Engineer: Let's start with the material. The target is a helix-turn-helix type 11 domain-containing protein from a marine sediment metagenome, and the binder is an antibody Fv.

Target sequence: MVTAVGSPVIAVLADLPHILGVGRENAMTGATLAARFGHRSDRAVRLAIRQLIDEGLPVASETTAPAGFFIANTQEEVDTYAKALRARLIEDAKRRRDFLRAAKQVKHPGQLPLI

Starting Fv, VH then VL: VH: QVQLQQSGAELVKPGASVKLSCKASGYTFTDYQIYWVKQRPGQGLEWIGEIIPDNDRTNFNEKFKSKATLTVDKSSSTAYMQLSSLTSEDSAVYYCTRMTSTSYWGQGTLVTVSA VL: DIQMTQSPASLSVSVGETVTITCRASENVGSLLAWYQQKQGKSPQLLVYAASYLADGVPSRFSGSGSGTQYSLKINSLQSEDFGSYYCQHRFRPPITFGGGTKLEIK

Predicted starting complex, target first:
């Protein structure tokens, strides 16, 4: 609990759940949501969404039009977003593997052609 | 300054319909939902529904889904609520509001349903 | 739908007393709870948002607290202009709903 300061995130949290659209067809971009709070970036919106998910609000997102955030209200919408999250985990795992393979050269600094 | 100016009192007969208006000024109309709230004399507040002016999507309290129709006119920054098949139970003050951390309410429109 | 149970329904108190009004949600509302004051014949006015943040211009004798499903509005040193009705409202997910209200009468 943030007890000391009314942050930009608190103002967004106070209103975001009733501003978000319900269902995939009512998705709103982070930029659109941020503009409603007078913000230049969607950072506070993203932080608020993360906290709403922690509190039990099923906020999903979609990258194809209409893109953005929405409250999921069907099993299909839940499954689609869960699948997208899983795909991200898989890509991050591949990236970690490739990074560690590339970093083997760092363990032999005398042999690395560093510029 | 944000203002919500509502239409004047209505005296109507049972079975008729009435269309209430709520003109917004002082902000970008398409950025915020308009909510409608009912208050019968001496009673509490009931949420009727909301409309998102950007895309005309609505959410309703199930109790009012067949009673109320919500629309907007973006060119005049005006939200409308039509109440159909009026009965004495529909006699109330109806508010429009933009529910944000700063809260803006219209002045209310009294609807009286009388034979 | 999230149900808001507000208590007491009415209260008769004297100027200078301290009042506490409570609101219970049927499920977690994530501290996204507002309090409104409505004076007779007027539109509701926001007092508190996000459970504990005072709206602009609200006197410091008002305070909100709570989390999860249990919330309170406290009025210290009641003034004669504080009479009226008070409502809680959650804003956690649609549909937003109000408590049944508390009518505060000044003796």
């Amino acid at each position: 609990m943030v007890t000391a300061v009314g942050s930009p995130v608190i103002a967004v949290l106070a209103d975001l759940p009733h501003i978000l659209g319900v269902g995939r067809e009512n998705a709103m971009t982070g930029a659109t949501l941020a503009a409603r709070f007078g913000h230049r970036s969607d950072r506070a919106v993203r932080l608020a969404i993360r906290q709403l998910i922690d509190e039990g609000l099923p906020v999903a997102s979609e990258t194809t039009a209409p893109a953005g955030f929405f409250i999921a209200n069907t099993q299909e919408e839940v499954d689609t977003y869960a699948k997208a999250l899983r795909a991200r985990l898989i890509e991050d795992a591949k990236r970690r593997r490739d990074f560690l393979r590339a970093a083997k050269q760092v363990k032999h600094p005398g042999q690395l052609p560093l510029i | 300054q944000v203002q919500l100016q509502q239409s004047g009192a209505e005296l109507v007969k049972p079975g008729a319909s009435v269309k209430l208006s709520c003109k917004a000024s002082g902000y970008t109309f398409t950025d915020y939902q308009i909510y409608w709230v009912k208050q019968r004399p001496g009673q509490g507040l009931e949420w009727i529904g909301e409309i998102i002016p950007d895309n005309d999507r609505t959410n309703f309290n199930e109790k009012f889904k067949s009673k109320a129709t919500l629309t907007v006119d973006k060119s005049s920054s005006t939200a409308y609520m039509q109440l159909s098949s009026l009965t004495s139970e529909d006699s109330a003050v109806y508010y429009c509001t933009r529910m944000t951390s700063t809260s803006y309410w219209g002045q209310g429109t009294l609807v009286t349903v009388s034979a | 739908d999230i149900q808001m149970t507000q208590s007491p329904a009415s209260l008769s108190v004297s100027v200078g007393e301290t009042v506490t009004i409570t609101c219970r949600a049927s499920e977690n509302v994530g501290s996204l709870l507002a309090w409104y004051q409505q004076k007779q014949g007027k539109s509701p006015q926001l007092l508190v948002y996000a459970a504990s943040y005072l709206a602009d211009g609200v006197p410091s004798r008002f305070s909100g607290s709570g989390s999860g499903t249990q919330y309170s509005l406290k009025i210290n040193s009641l003034q004669s202009e504080d009479f009226g009705s008070y409502y809680c409202q959650h804003r956690f997910r649609p549909p937003i709903t109000f408590g049944g209200g508390t009518k505060l009468e000044i003796k």

How does this starting design sit?

Analyst: Residues are numbered sequentially along each chain. VH and VL share a patch built mainly from the target's helices, with some loop residues at its edge. On the VH side, Q33 and Y35 in CDR-H1 hydrogen-bond through their side chains to the target's H18, and D31 and Y32 reach the target's R36. In CDR-H3, the backbones of M99 and S101 bond to H18 and D15. On the VL side, L32 and Y53 rest on nonpolar helix residues (L13 and P17 for L32, I10 for Y53), R91 forms a salt bridge with D15, and F92 covers the stretch from L52 to L57. N28 hydrogen-bonds to E55. Every pose and every verdict here is computed from predicted structures; nothing has been measured, so whether any of these designs binds is unknown.

Engineer: The first candidate carries VL Y49L, a framework substitution next to CDR-L2. What happens?

Analyst: Computed binding goes down, so Y49 stays. In the working design Y49 only grazes the target's A14. With leucine, the model no longer settles on a confident placement, so there are no new contacts to read. Leucine lacks the aromatic ring and the hydroxyl, but so slight a contact doesn't really explain the drop.

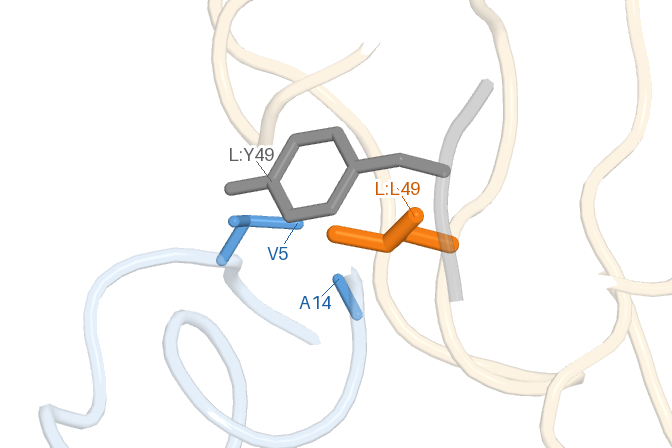
Close-up of VL Y49L, with the old side chain in gray, the new one in orange and the target's V5 and A14 in blue. Here and below, any dashes link polar atoms that lie close in one sampled model; the text follows the consensus of the predictions, so the two can differ.

Engineer: Next is VL N28L, in CDR-L1, at the residue that bonds to E55.

Analyst: This one is predicted to be deleterious, and N28 is kept. The asparagine side chain hydrogen-bonds to both the backbone and the side chain of the target's E55. Leucine can do neither, and the confident pose is lost. A likely reason is that a nonpolar side chain leaves the charged E55 without a polar partner.

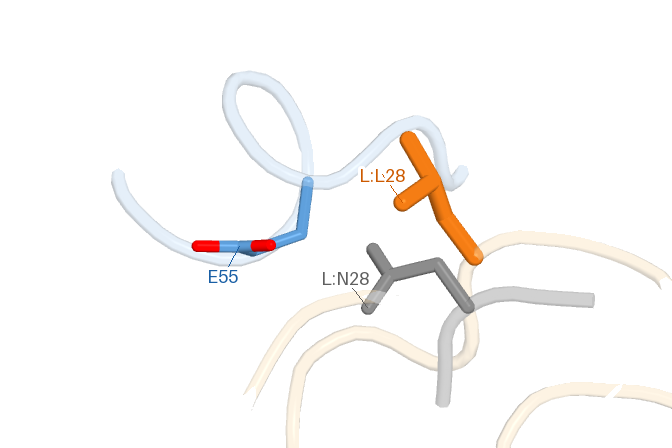
Close-up of VL N28L beside the target's E55.

Engineer: Staying in CDR-L1, the following candidate has VL L32R. How does arginine do there?

Analyst: Worse than the working design, by prediction, so L32 remains. Leucine sits against the target's L13 and P17, both nonpolar. Arginine brings a positive charge to that greasy spot, which probably suits it poorly, and the predicted complex loses its confident arrangement.

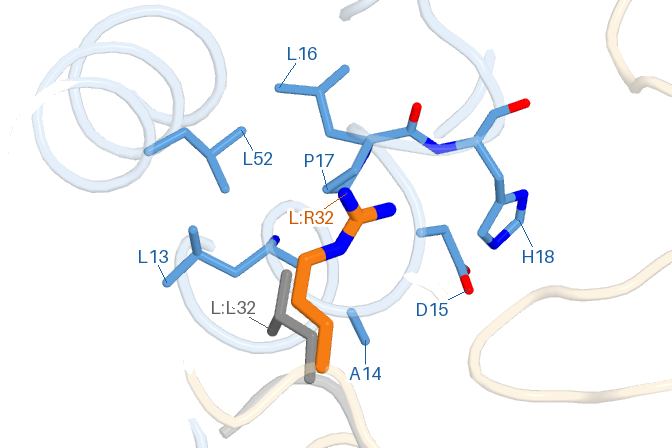
Close-up of VL L32R, the variant laid onto the earlier design's pose, with the target's L13, A14, D15, L16, P17, H18 and L52.

Engineer: Now CDR-L2: VL Y53P, at the tyrosine resting on I10.

Analyst: Computed binding goes down again, and Y53 is retained. The tyrosine ring packs against the target's I10. Proline is smaller and has no aromatic ring, so it plausibly covers less of that isoleucine. No dependable pose comes back to show what proline would touch.

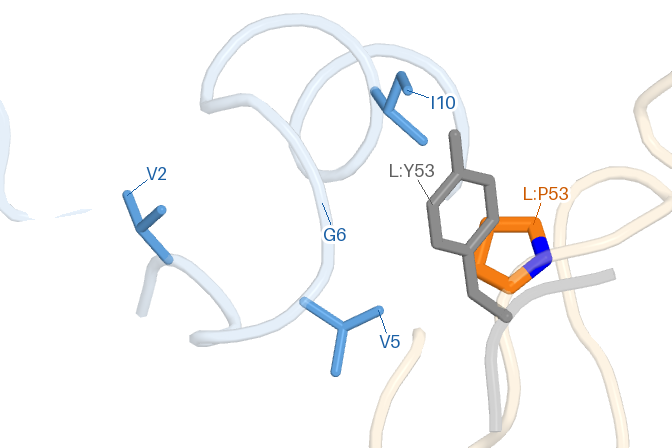
Close-up of VL Y53P with the target's V2, V5, G6 and I10.

Engineer: The next candidate makes three substitutions at once: VH D31E and VH Y35E in CDR-H1, with VL R91L in CDR-L3.

Analyst: Together they are predicted to be deleterious, and none is carried forward. Before the change, D31 bonds to the target's R36 through its backbone, Y35 both packs on H18 and hydrogen-bonds to it, and R91 pairs with D15 while resting on H18. Afterward none of these contacts is confidently placed. Leucine can't form a salt bridge with D15, which may contribute, but the three changes arrive together and the blame can't be divided among them.

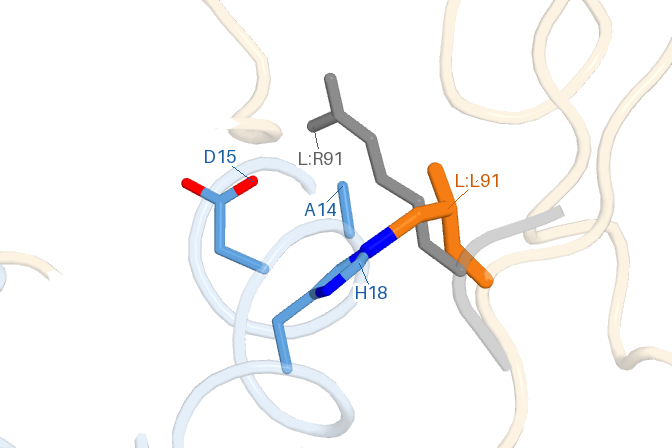
Close-up of VL R91L, one of the three substitutions, with the target's A14, D15 and H18.

Engineer: Back to VL position 53, this time Y53W. That keeps an aromatic ring.

Analyst: It still comes out worse than the working design, so the tyrosine stays. Tryptophan is aromatic too, but it is larger and lacks tyrosine's hydroxyl. The confident packing on the target's I10 disappears. Taken with Y53P, this suggests that an aromatic ring alone isn't enough here, and that size may matter as well.

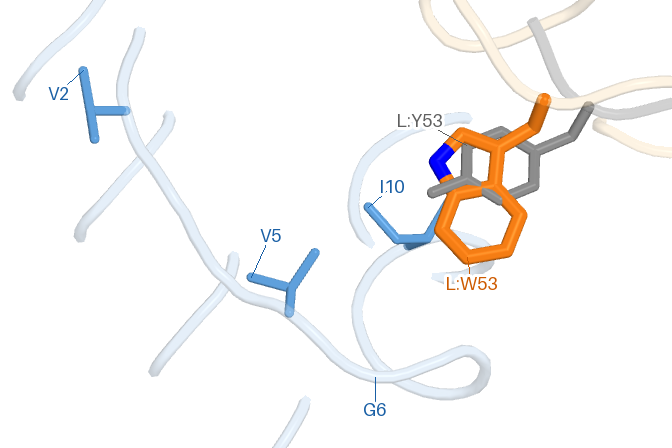
Close-up of VL Y53W with the target's V2, V5, G6 and I10.

Engineer: Over to CDR-H2 and VH N59F, a small polar residue exchanged for a large aromatic one.

Analyst: Computed binding drops, and N59 is kept. The asparagine makes only a faint contact with the target's V22, so there is little there to lose. Phenylalanine might have been expected to suit a valine, yet the model finds no trustworthy pose with it. The contacts don't say why.

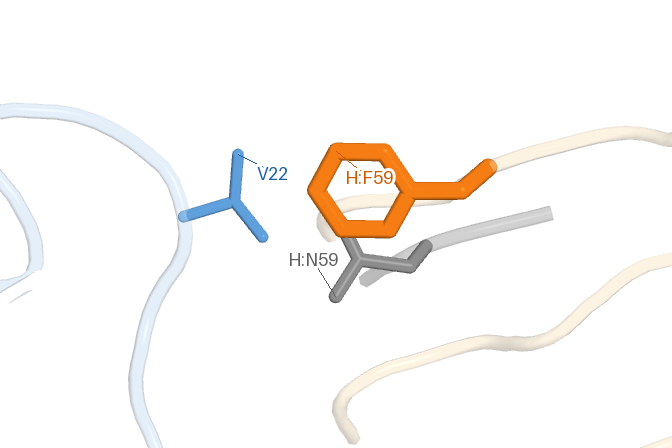
Close-up of VH N59F beside the target's V22.

Engineer: In CDR-H3, the candidate is VH S101G. Does the bond to D15 depend on the serine?

Analyst: The substitution is predicted to be beneficial, and G101 enters the working design. The bond to the target's D15 comes from the binder's backbone at this position, and it is there both before and after. Losing the serine side chain therefore costs no listed contact. The gain itself isn't visible in the contacts; perhaps the smaller residue simply fits more easily.

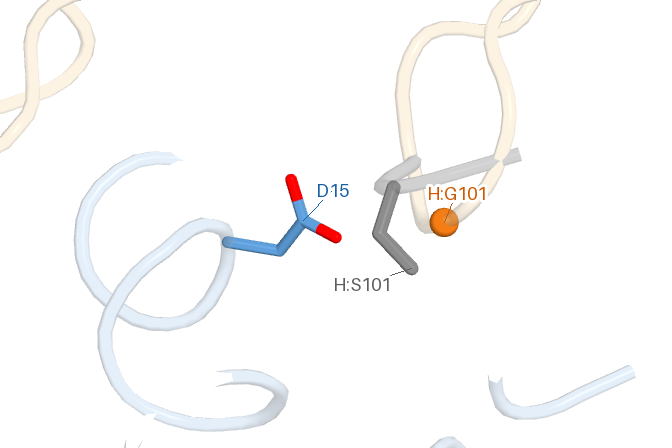
Close-up of VH S101G with the target's D15.

Engineer: What about the same position with a long, charged side chain, VH G101K? Lysine could in principle pair with D15.

Analyst: Computed binding falls sharply, and G101 stays. Opposite charge doesn't rescue it: the backbone bond to the target's D15 is no longer confidently seen, and no salt bridge appears in its place. Set beside S101G, the result fits a position with little room for a bulky side chain, though that is an inference.

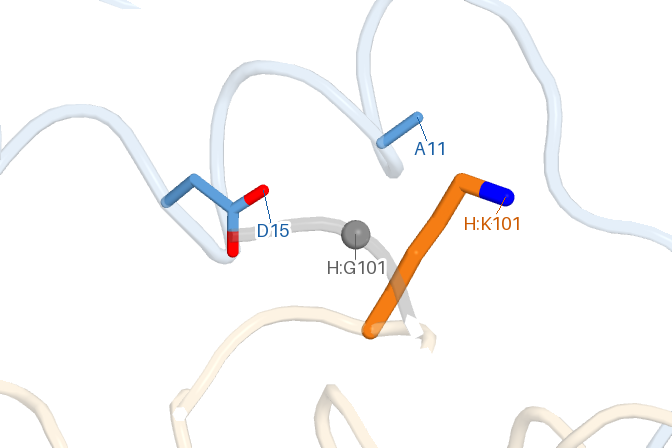
Close-up of VH G101K with the target's A11 and D15.

Engineer: Then VH D31S, alone, in CDR-H1.

Analyst: Predicted to be neutral. The working design keeps D31. Aspartate's contact with the target's R36 is a hydrogen bond from the binder's backbone, and serine makes the same one. Since the side chain isn't what makes that bond, it is reasonable that swapping it changes little.

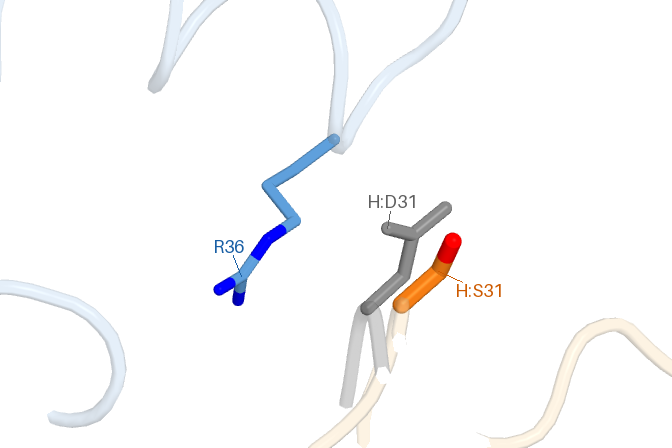
Close-up of VH D31S with the target's R36.

Engineer: VL position 53 once more, with Y53R.

Analyst: Strongly deleterious by prediction, so Y53 stays. In the current working design the tyrosine packs on the target's G6 and I10. Arginine still reaches I10 but loses G6, and elsewhere VL P94 lets go of the target's I71. A charged side chain is probably a poor match for this mostly nonpolar surface.

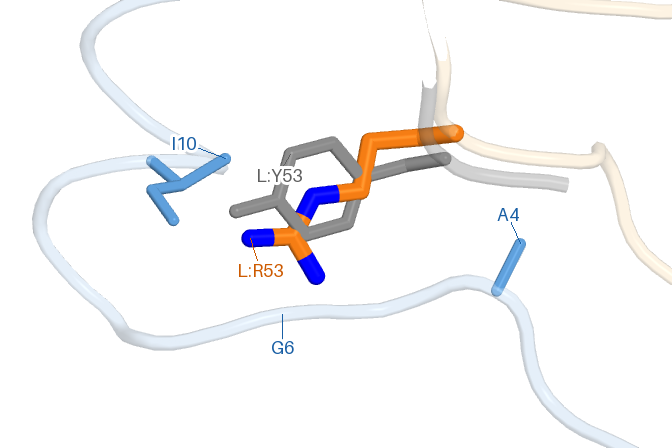
Close-up of VL Y53R with the target's A4, G6 and I10.

Engineer: A gentler exchange now: VH R98K, at the base of CDR-H3. Both residues are positively charged.

Analyst: Even so, computed binding goes down, and R98 is retained. Neither arginine nor lysine holds a steady contact with the target. The one listed difference lies away from the site, where VL P94 loses its packing on the target's I71. That accompanies the drop, but it doesn't show how the substitution causes it.

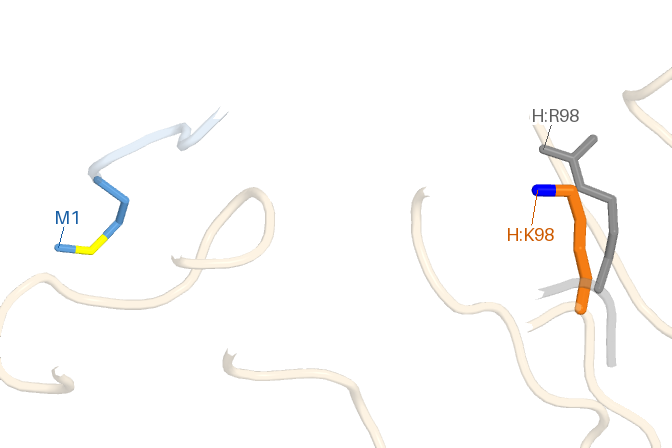
Close-up of VH R98K with the target's M1.

Engineer: Another combined candidate: VH D31S and VH Y32F in CDR-H1, plus VH I52D in CDR-H2.

Analyst: Computed binding goes up, and all three join the working design. The link to the target's R36 is rebuilt. The backbone bond from position 31 and the side-chain bond from Y32 both fade to light touches, while D52 forms a salt bridge with R36, where I52 had no steady contact. VH Q33 also gains a hydrogen bond to the backbone of I19, and T100 now packs on I19. An acidic residue facing an arginine is sound chemistry and may well help. D31S was neutral alone, but nothing separates Y32F from I52D, so the credit belongs to the set.

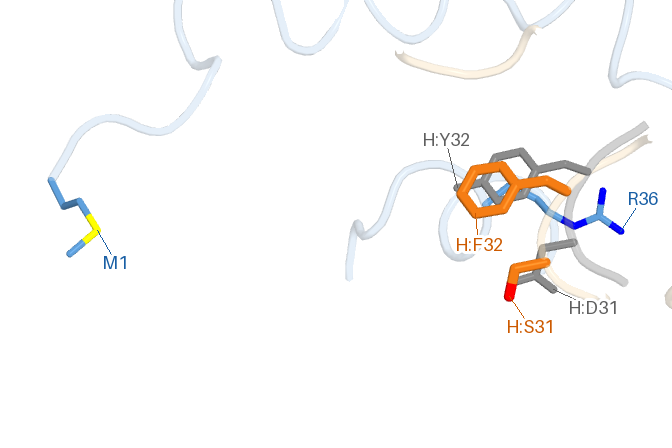
Close-up of VH D31S and Y32F, two of the three substitutions, with the target's M1 and R36.

Engineer: On the light chain, VL F92I in CDR-L3 trades an aromatic residue for a smaller nonpolar one.

Analyst: The prediction is much worse, and F92 stays. Phenylalanine spreads over the target's L52, E55, G56 and L57, and with isoleucine no confident pose remains. Both residues are nonpolar, so the missing factor is plausibly the breadth of the aromatic ring.

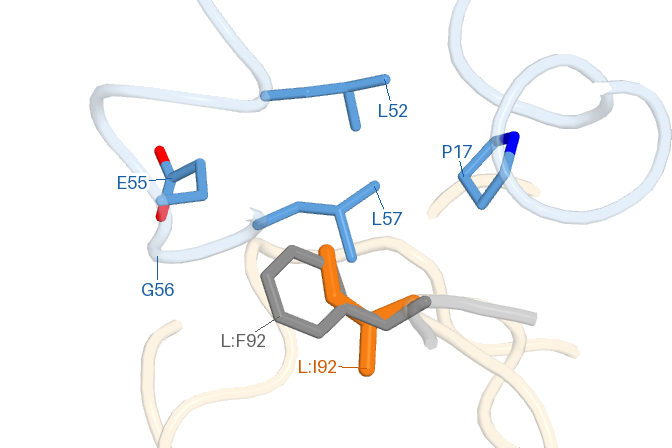
Close-up of VL F92I with the target's P17, L52, E55, G56 and L57.

Engineer: Next, VH T100R in CDR-H3. This puts an arginine in the neighborhood of the target's own R36.

Analyst: It is predicted to be beneficial, and R100 is carried forward. Threonine packs on the target's D15 and I19. Arginine keeps both, adds R36 and F37, and hydrogen-bonds to the backbone of R36. VH D54 also gains a salt bridge with R36, while Q33 gives up its bond to the backbone of I19. The longer side chain likely helps by reaching more of the surface, and the nearby acidic residues may offset the two like charges.

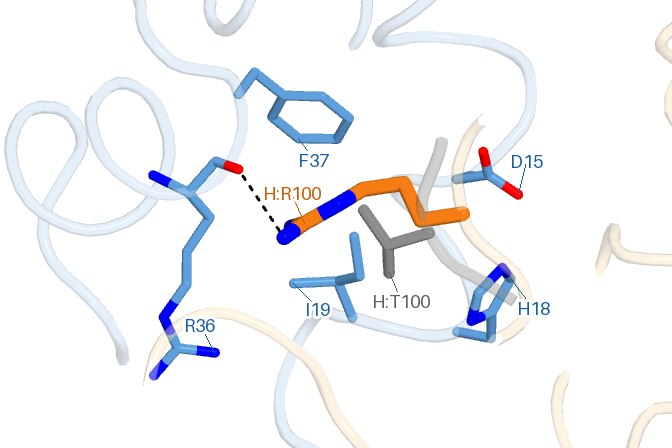
Close-up of VH T100R with the target's D15, H18, I19, R36 and F37.

Engineer: And a candidate with VH Y35T in CDR-H1, VL G30R in CDR-L1 and VL P94V in CDR-L3?

Analyst: Computed binding falls a long way, and none of the three is adopted. Y35 had packed on and hydrogen-bonded to the target's H18, G30 had lightly brushed E55, and P94 had packed on I71. All of that loses its confident placement. Threonine has no ring to lay against H18, which may be part of it, but the three effects can't be separated.

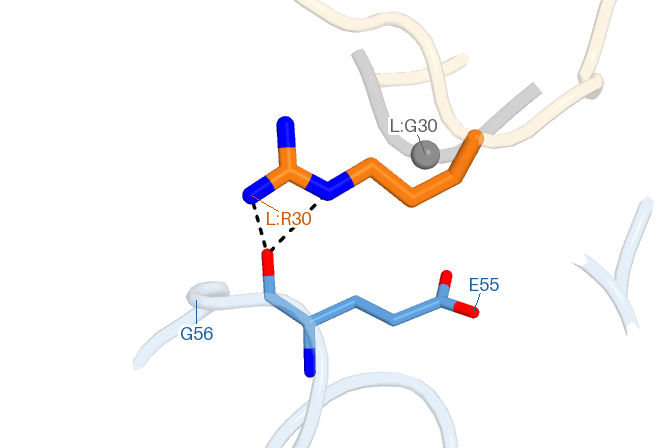
Close-up of VL G30R, one of the three substitutions, with the target's E55 and G56.

Engineer: So where does the working design end up?

Analyst: The best design carries five substitutions, all in VH: D31S, Y32F, I52D, T100R and S101G. It is predicted to be far better than the start, and its modeled interface is held with moderate confidence.

Final Fv, VH then VL: VH: QVQLQQSGAELVKPGASVKLSCKASGYTFTSFQIYWVKQRPGQGLEWIGEIDPDNDRTNFNEKFKSKATLTVDKSSSTAYMQLSSLTSEDSAVYYCTRMRGTSYWGQGTLVTVSA VL: DIQMTQSPASLSVSVGETVTITCRASENVGSLLAWYQQKQGKSPQLLVYAASYLADGVPSRFSGSGSGTQYSLKINSLQSEDFGSYYCQHRFRPPITFGGGTKLEIK

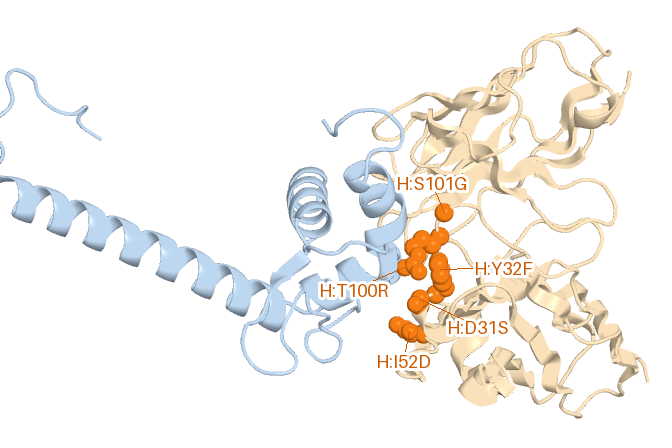
The whole final complex, target in pale blue and binder in pale orange, with the side chains that differ from the start as orange spheres.

Engineer: What does this target want from a binder, then?

Analyst: The predictions favor acidic side chains facing the target's R36. In the final model D52 and D54 of VH both pair with it, although I52D was only tried in company. Beside them, VH position 100 favors a long side chain such as arginine, which spans D15, I19, R36 and F37. Position 101 favors glycine: serine is tolerated less well and lysine very poorly, while the backbone there bonds to D15.

The light chain's nonpolar contacts look demanding. Position 53 favors tyrosine over proline, tryptophan and arginine; position 92 favors phenylalanine over isoleucine; and position 32 favors leucine over arginine. At position 28, a polar asparagine that can bond to E55 is preferred to leucine.

Other advice is more tentative. VH Y35 at H18, VL R91 at D15 and VL P94 at I71 look worth keeping, but they were replaced only in groups that failed as a whole. Y49 in VL, and N59 and R98 in VH, also seem best left alone, though their contacts are too slight to say why. What the predictions disfavor most clearly is charge on the nonpolar patch around I10, L13 and P17, bulk at VH position 101, and the loss of the aromatic ring at VL position 92.